# Shaping a minibinder against the PCI domain of eIF3 subunit A

The target is the PCI domain of eukaryotic translation initiation factor 3 subunit A from Caenorhabditis briggsae: AQEQATRVLLATLSIPEGSDLPSDLSRNLDIEEQHVANMRLLSNLLRLPIAPTKVGILKEAARIGVPEAAGQVAKDLFKLLESNFSPLRVAKDVQSVLDTITRPDHLQYVESLQAVAAVKALKQVSVIYEAISWERIRKIIPFYHDLALERLVVEASKHRIVKAQLDHRADCVRFGSSDA

The starting design is a 74-residue minibinder: SEEEYIKKIFRKIFRLIDDLLEKTDDKELKDILRAMRNRLERMEKNGDPEDQMDELEKIMEFLLEIRRYILSQN

Structure prediction before any mutation:
């Protein structure tokens, strides 16, 4: 019971932000098929409609007591990602919990959970600041190396999650509408 | 006028930020609120009203989340 609740919660929390079945704006065949399979499995276990949203899955999991039944790691992640408000700390705090995972069957969610936390952190940064230095954004999202961090900013902008431009001369990311 | 409407929105947001700064002792949260205030001052002076509405809406939503968080701590 606890193991199944833990897997349901980890899988649900790892669903990409801004993605709904069947409307994913970004397509990579292997990645897309993995996410679709995860959504179908969760829908069957939770008795949800054929094309649920992440919000819908989370709401139903909460209704039937999945977070209360899950192991402590999954509970902590649920709190950090869905219940608590931790401005600019969410990625760092999520990584601290992820660092405690040793079970191979839980490790499969680490990469997806990092991505979810990184998007949440970037959205917060984009609202707070006009521009942020690369040095500072590395500290806010510490588990991504420079190439991955650049990809995050570019992909989030492509999918209109944020309005962001890379400024390689000033070594920063700028947010919002340009002056011209 | 659209300009007067935008000015009213800025005034409301500045009031909300100042109110939240008084209601929290969290240093990090105060630094965030001050950074947002500084950004908004530059937006008001330099920005195009038509381009600002989406950003102001997102800022307001974030501030309302901050308010809910601060109130939940009391």
């Amino acid at each position: 019971a606890q193991e199944q609740a833990t897997r349901v919660l980890l899988a649900t929390l790892s669903i990409p932000e801004g993605s709904d079945l069947p409307s994913d704006l970004s397509r990579n065949l292997d990645i897309e098929e993995q996410h679709v399979a995860n959504m179908r499995l969760l829908s069957n276990l939770l008795r949800l409609p054929i094309a649920p949203t992440k919000v819908g899955i989370l709401k139903e999991a909460a209704r039937i007591g999945v977070p209360e039944a899950a192991g402590q790691v999954a509970k902590d992640l649920f709190k950090l990602l869905e219940s608590n408000f931790s401005p600019l700390r969410v990625a760092k705090d999520v990584q601290s919990v992820l660092d405690t995972i040793t079970r191979p069957d839980h490790l499969q969610y680490v990469e997806s959970l990092q991505a979810v936390a990184a998007v949440k952190a970037l959205k917060q940064v984009s609202v707070i600041y006009e521009a942020i230095s690369w040095e500072r954004i590395r500290k806010i999202i510490p588990f991504y190396h420079d190439l991955a961090l650049e990809r995050l900013v570019v992909e989030a902008s492509k999918h209109r999650i944020v309005k962001a431009q890379l400024d390689h001369r000033a070594d920063c990311v700028r947010f919002g509408s340009s002056d011209a | 006028s659209e300009e007067e409407y935008i000015k009213k929105i800025f005034r409301k947001i500045f009031r909300l930020i100042d109110d939240l700064l008084e209601k929290t002792d969290d240093k990090e949260l105060k630094d965030i609120l001050r950074a947002m205030r500084n950004r908004l001052e530059r937006m008001e002076k330099n920005g195009d009203p038509e381009d600002q509405m989406d950003e102001l809406e997102k800022i307001m939503e974030f501030l309302l989340e901050i308010r809910r968080y601060i109130l939940s701590q009391n």

The site combines the target's loop residues Phe85, Pro87, Leu88 and Arg89 with a helical stretch from Gln124 to Ile128 and the following loop at Tyr129 and Glu130. The binder meets it with helices 2 and 3. All structures and outcomes here are computed predictions of the interface, and none is measured in a laboratory. Substitutions are always in the binder, and each design is built on and compared with the running best.

Design 1. I66L is predicted to boost binding. In helix 3, leucine packs against the target's Phe85 just as isoleucine did. Moving the branch point away from the backbone may fit the ring or the helix better, though the contact itself does not explain the gain. Leu66 is carried forward.

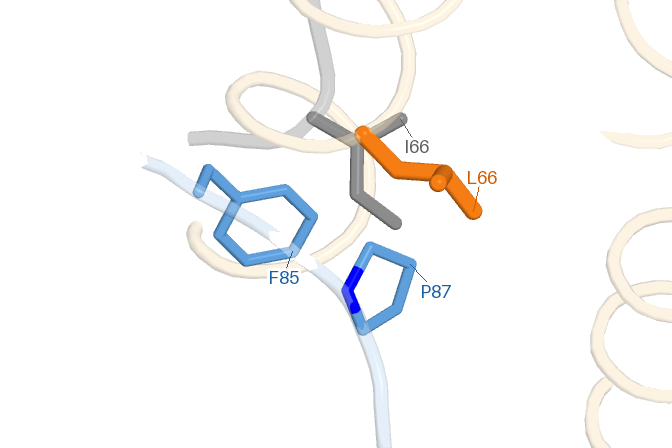
I66L beside the target's Phe85 and Pro87, with the old side chain gray, the new one orange and target residues blue. Here and below, any dashes link polar atoms that lie close in one sampled model; some don't hold up in repeat predictions, and the text doesn't count them.

Design 2. R42F+D51E ranks higher. In helix 2, position 42 trades a salt bridge with the target's Glu130 for packing against it. In helix 3, the longer Glu51 just reaches the target's Lys163 and Ser177, where aspartate had no steady partner. Either change could be responsible, and both join the running best.

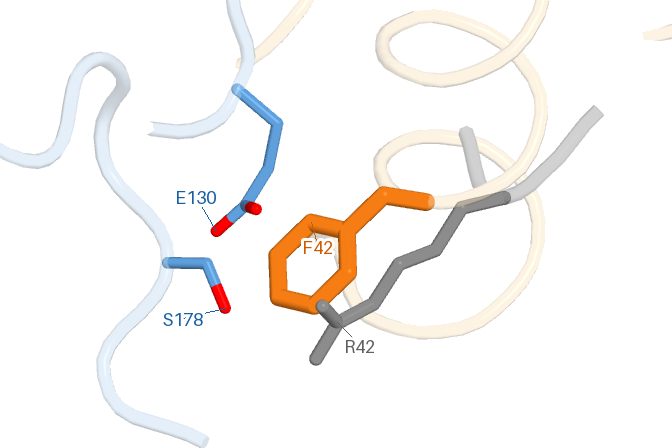
R42F with the target's Glu130 and Ser178.

Design 3. E55T+F62L underperforms badly in silico. In helix 3, Thr55 gives up glutamate's packing on the target's Gly176 and its hydrogen bond to the Ser177 backbone. Leu62 keeps the target's Phe85, Val127 and Ile128 but misses Gln124, which the larger ring reached. Both losses may matter, and a new contact between binder Lys58 and target Val127 does not compensate.

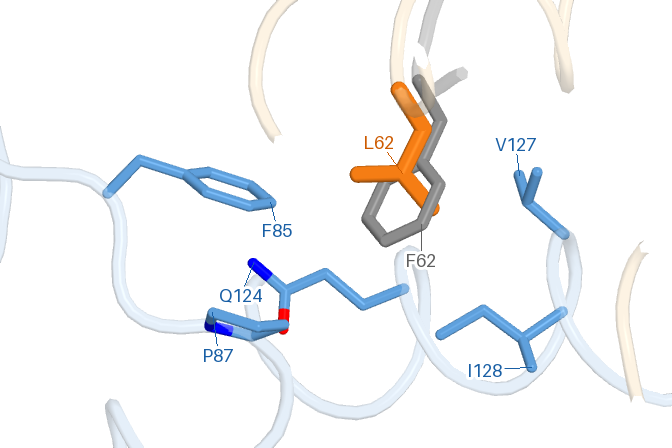
F62L among the target's Phe85, Pro87, Gln124, Val127 and Ile128.

Design 4. E51T+E55H comes out behind in the prediction. Thr51 loses its light touch on the target's Lys163 and Ser177, while His55 only grazes Gly176 and lacks the hydrogen bond to Ser177. Binder Ile59 also leaves target Val127. The flexible glutamates may simply reach this edge of the site better.

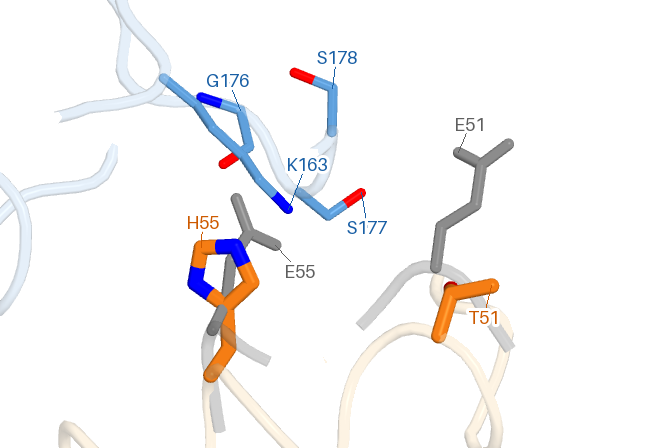
E51T+E55H near the target's Lys163, Gly176, Ser177 and Ser178.

Design 5. I32L+E55R is predicted to diminish binding. In helix 2, Leu32 holds the target's Leu88 and Ile128 but lets go of Pro87, and binder Ile59 again leaves Val127. Arg55 bonds to the target's Gly176 backbone, and both it and binder Arg39 gain salt bridges to Glu130. The lost nonpolar packing may outweigh these exposed charge pairs.

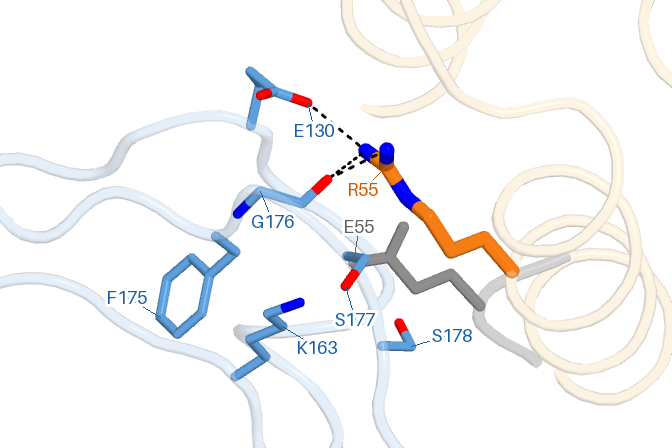
E55R with the target's Glu130, Lys163 and Phe175 through Ser178.

Design 6. E51D+L66K ranks far lower. The binder has no reliable placement, so its contacts cannot be read. Asp51 was compatible with the starting pose, which makes Lys66 the likelier cause: it puts a charge where leucine covered the target's Phe85.

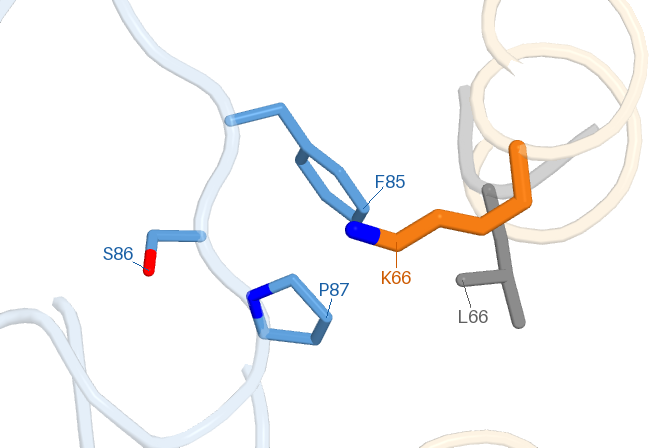
L66K laid onto the earlier design's pose, beside the target's Phe85, Ser86 and Pro87.

Design 7. F62M+Y69I is predicted to destabilize the complex severely. Again, no dependable pose emerges. Two aromatic rings leave helix 3 together: Phe62, which spanned the target's Phe85, Gln124, Val127 and Ile128, and Tyr69, which covered Phe85 and Pro87. Hydrophobic character alone apparently cannot replace both broad surfaces.

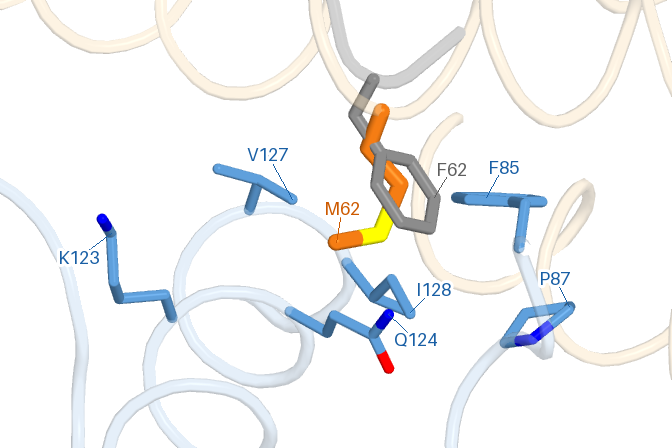
F62M laid onto the earlier design's pose, among the target's Phe85, Pro87, Lys123, Gln124, Val127 and Ile128.

Design 8. A35D+N38D comes out far behind in the prediction. In helix 2, Asp35 still lies against the target's Tyr129, as alanine did, while Asp38 loses asparagine's faint contact with Glu130. Pressing a carboxylate against a ring is probably costly, as is adding negative charge near Glu130.

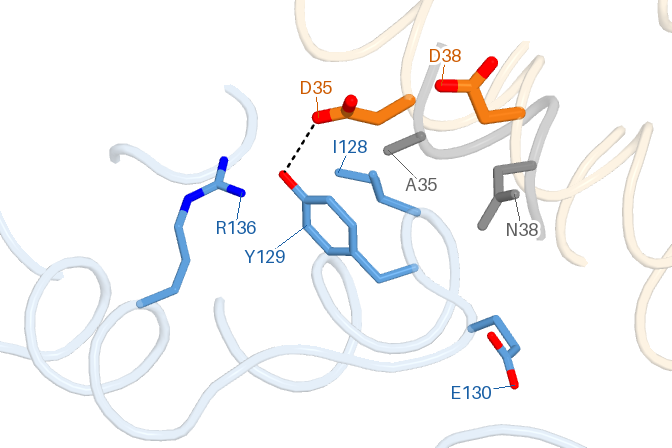
A35D+N38D with the target's Ile128, Tyr129, Glu130 and Arg136.

Design 9. I32V+L66Q is predicted to diminish binding sharply. The smaller Val32 loses the target's Pro87, and polar Gln66 shifts from Phe85 to Pro87. Binder Leu29 and Phe62 pick up Pro87, but Phe62 leaves Phe85, Tyr69 leaves Pro87 and Ile59 leaves Val127. This suggests that the hydrophobic cluster rearranges into a poorer fit.

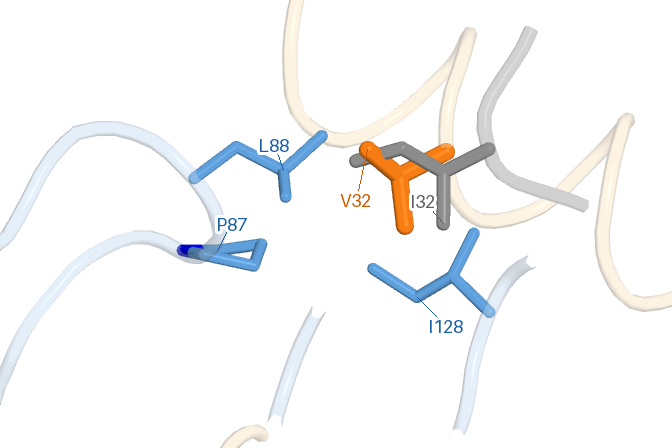
I32V beside the target's Pro87, Leu88 and Ile128.

Design 10. I32V+E51H underperforms in silico. Val32 now touches only the target's Ile128, losing Pro87 and Leu88, while His51 gains a backbone hydrogen bond with Ser177. The drop is smaller than in design 9, which hints that Gln66 added to the damage there.

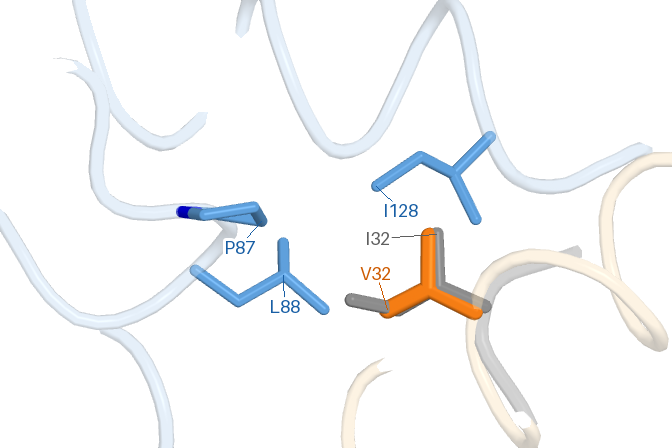
I32V with the target's Pro87, Leu88 and Ile128.

Design 11. R39K+E65K is predicted to stabilize the complex. In helix 2, Arg39 hydrogen-bonded to the target backbone at Ser126 and Phe175. Lys39 bonds at Ser126 and Val127 instead, still packing on Tyr129 and Glu130 but no longer on Ile128 or Phe175. Its compact ammonium group may suit these neighboring carbonyls. In helix 3, Lys65 lies on the target's Phe85 as glutamate did, and a cation may suit that ring better. Binder Ile59 loses Val127 here too, so that contact seems dispensable. Both substitutions are carried forward, with the credit unresolved.

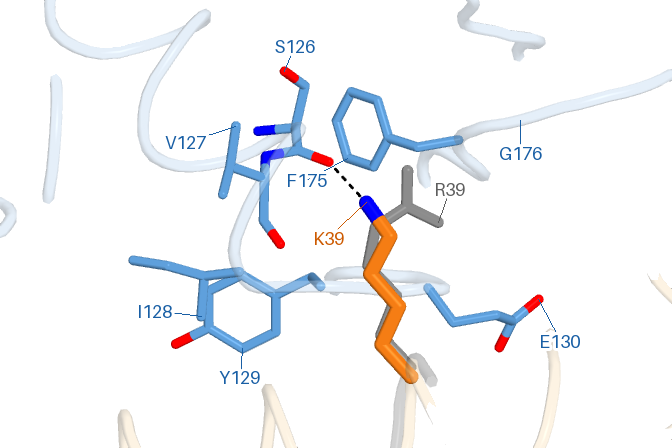
R39K with the target's Ser126 through Glu130, Phe175 and Gly176.

Design 12. E55D+Y69K ranks much lower. The binder adopts a different pose, in which Lys69 meets the target's Leu29 instead of Phe85 and Pro87. Asp55 loses glutamate's slight contact with the target's Ser126 and Val127. Removing the tyrosine ring is the more plausible reason for the move, though it is not tested alone.

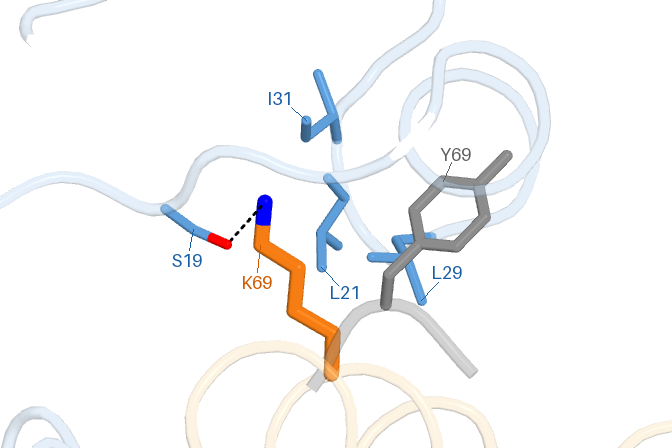
Y69K with the old binder laid onto the new pose, near the target's Ser19, Leu21, Leu29 and Ile31.

Design 13. M53K leaves predicted binding essentially unchanged. Neither side chain at this helix 3 position makes steady contact with the target, which probably explains the tolerance. The running best retains Met53.

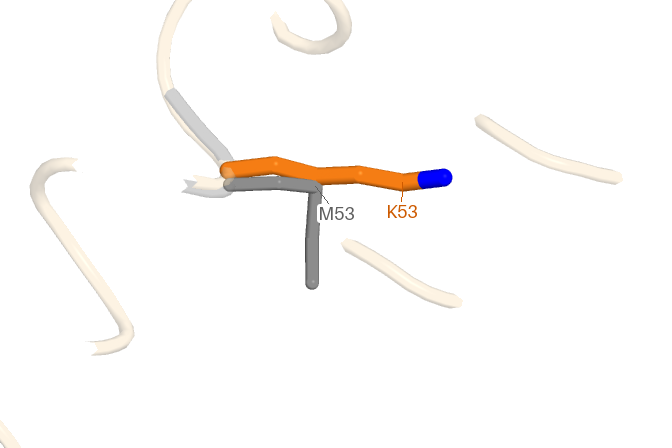
M53K, with no target residue close enough to be drawn.

Design 14. E55I comes out behind in the prediction. Glutamate only brushes the target's Ser126 and Val127, and isoleucine has no steady partner. So small a loss hardly explains the result, but this single substitution suggests that a branched hydrophobic residue is ill suited to this edge.

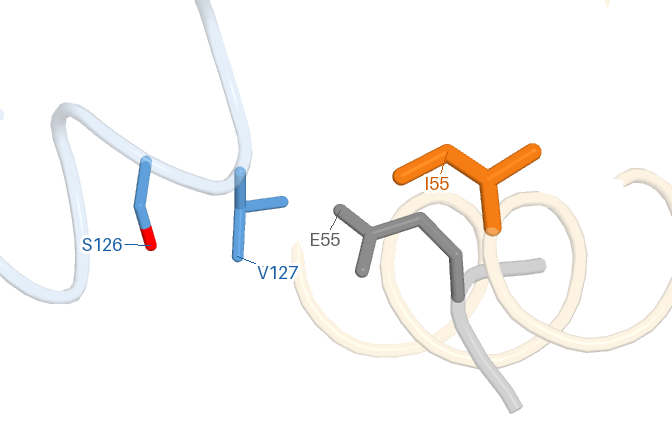
E55I near the target's Ser126 and Val127.

Design 15. A35W+E51D is predicted to destabilize the complex greatly. No convincing pose remains. Ala35 sat against the target's Tyr129, and tryptophan probably cannot fit in its place. Reverting to Asp51 removes only a faint contact with the target's Ser177, though a contribution cannot be excluded.

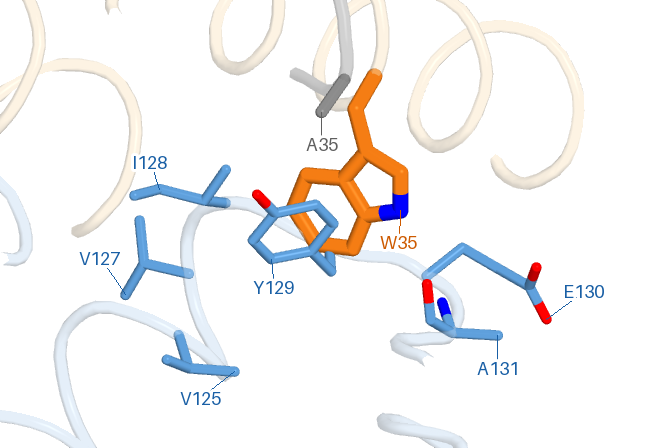
A35W laid onto the earlier design's pose, beside the target's Val125 and Val127 through Ala131.

Design 16. F42L+E55Q ranks about level with the running best. Leu42 packs on the target's Glu130 as phenylalanine did. Gln55 grazes the target's Gly176, and binder Glu51 now packs on Ser177 and bonds to its backbone. Unless the effects cancel, neither the ring at 42 nor the charge at 55 is essential. The running best stays.

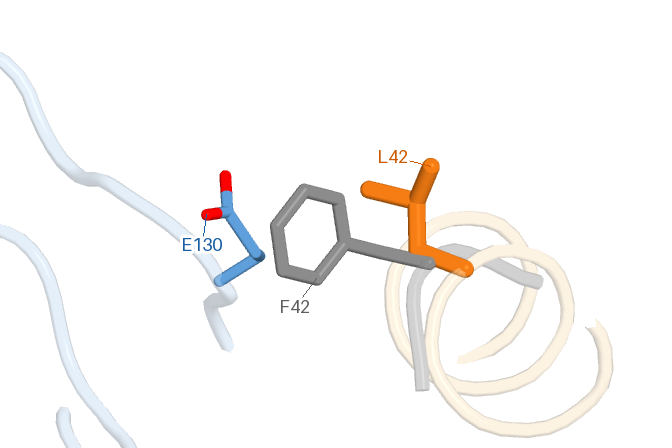
F42L beside the target's Glu130.

The overall best is design 11, which carries R39K+R42F+D51E+E65K+I66L. It ranks far higher than the starting design, and its interface is predicted with confidence.

Its sequence is: SEEEYIKKIFRKIFRLIDDLLEKTDDKELKDILRAMRNKLEFMEKNGDPEEQMDELEKIMEFLLKLRRYILSQN

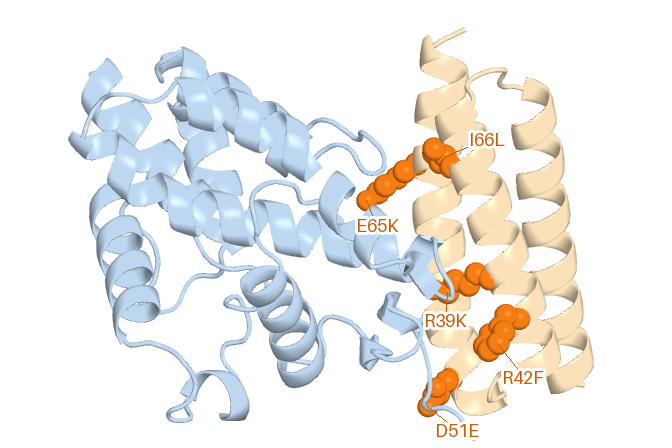
The final complex, with the target pale blue, the binder pale orange and side chains that differ from the start as orange spheres.

The predictions favor a binder that covers the target's Phe85, Pro87, Leu88, Val127 and Ile128 with well-fitted nonpolar side chains: Ile32, Met36, Leu66 and the rings of Phe62 and Tyr69. Designs that reshape position 32, replace either ring or make position 66 polar all rank lower, although each includes a second substitution.

Around this core, the predictions favor a small Ala35 against the target's Tyr129, Lys39 bonding to the Ser126 and Val127 backbone, and Lys65 beside Phe85. Position 42 accepts phenylalanine or leucine against the target's Glu130, and binder Glu28 retains its salt bridge to Arg89. At the edge, long polar residues fare best, with glutamate at 51 and glutamate or perhaps glutamine at 55. The changes to avoid are bulk at 35, added acids at 35 and 38, isoleucine at 55, and trading central packing for peripheral polar contacts.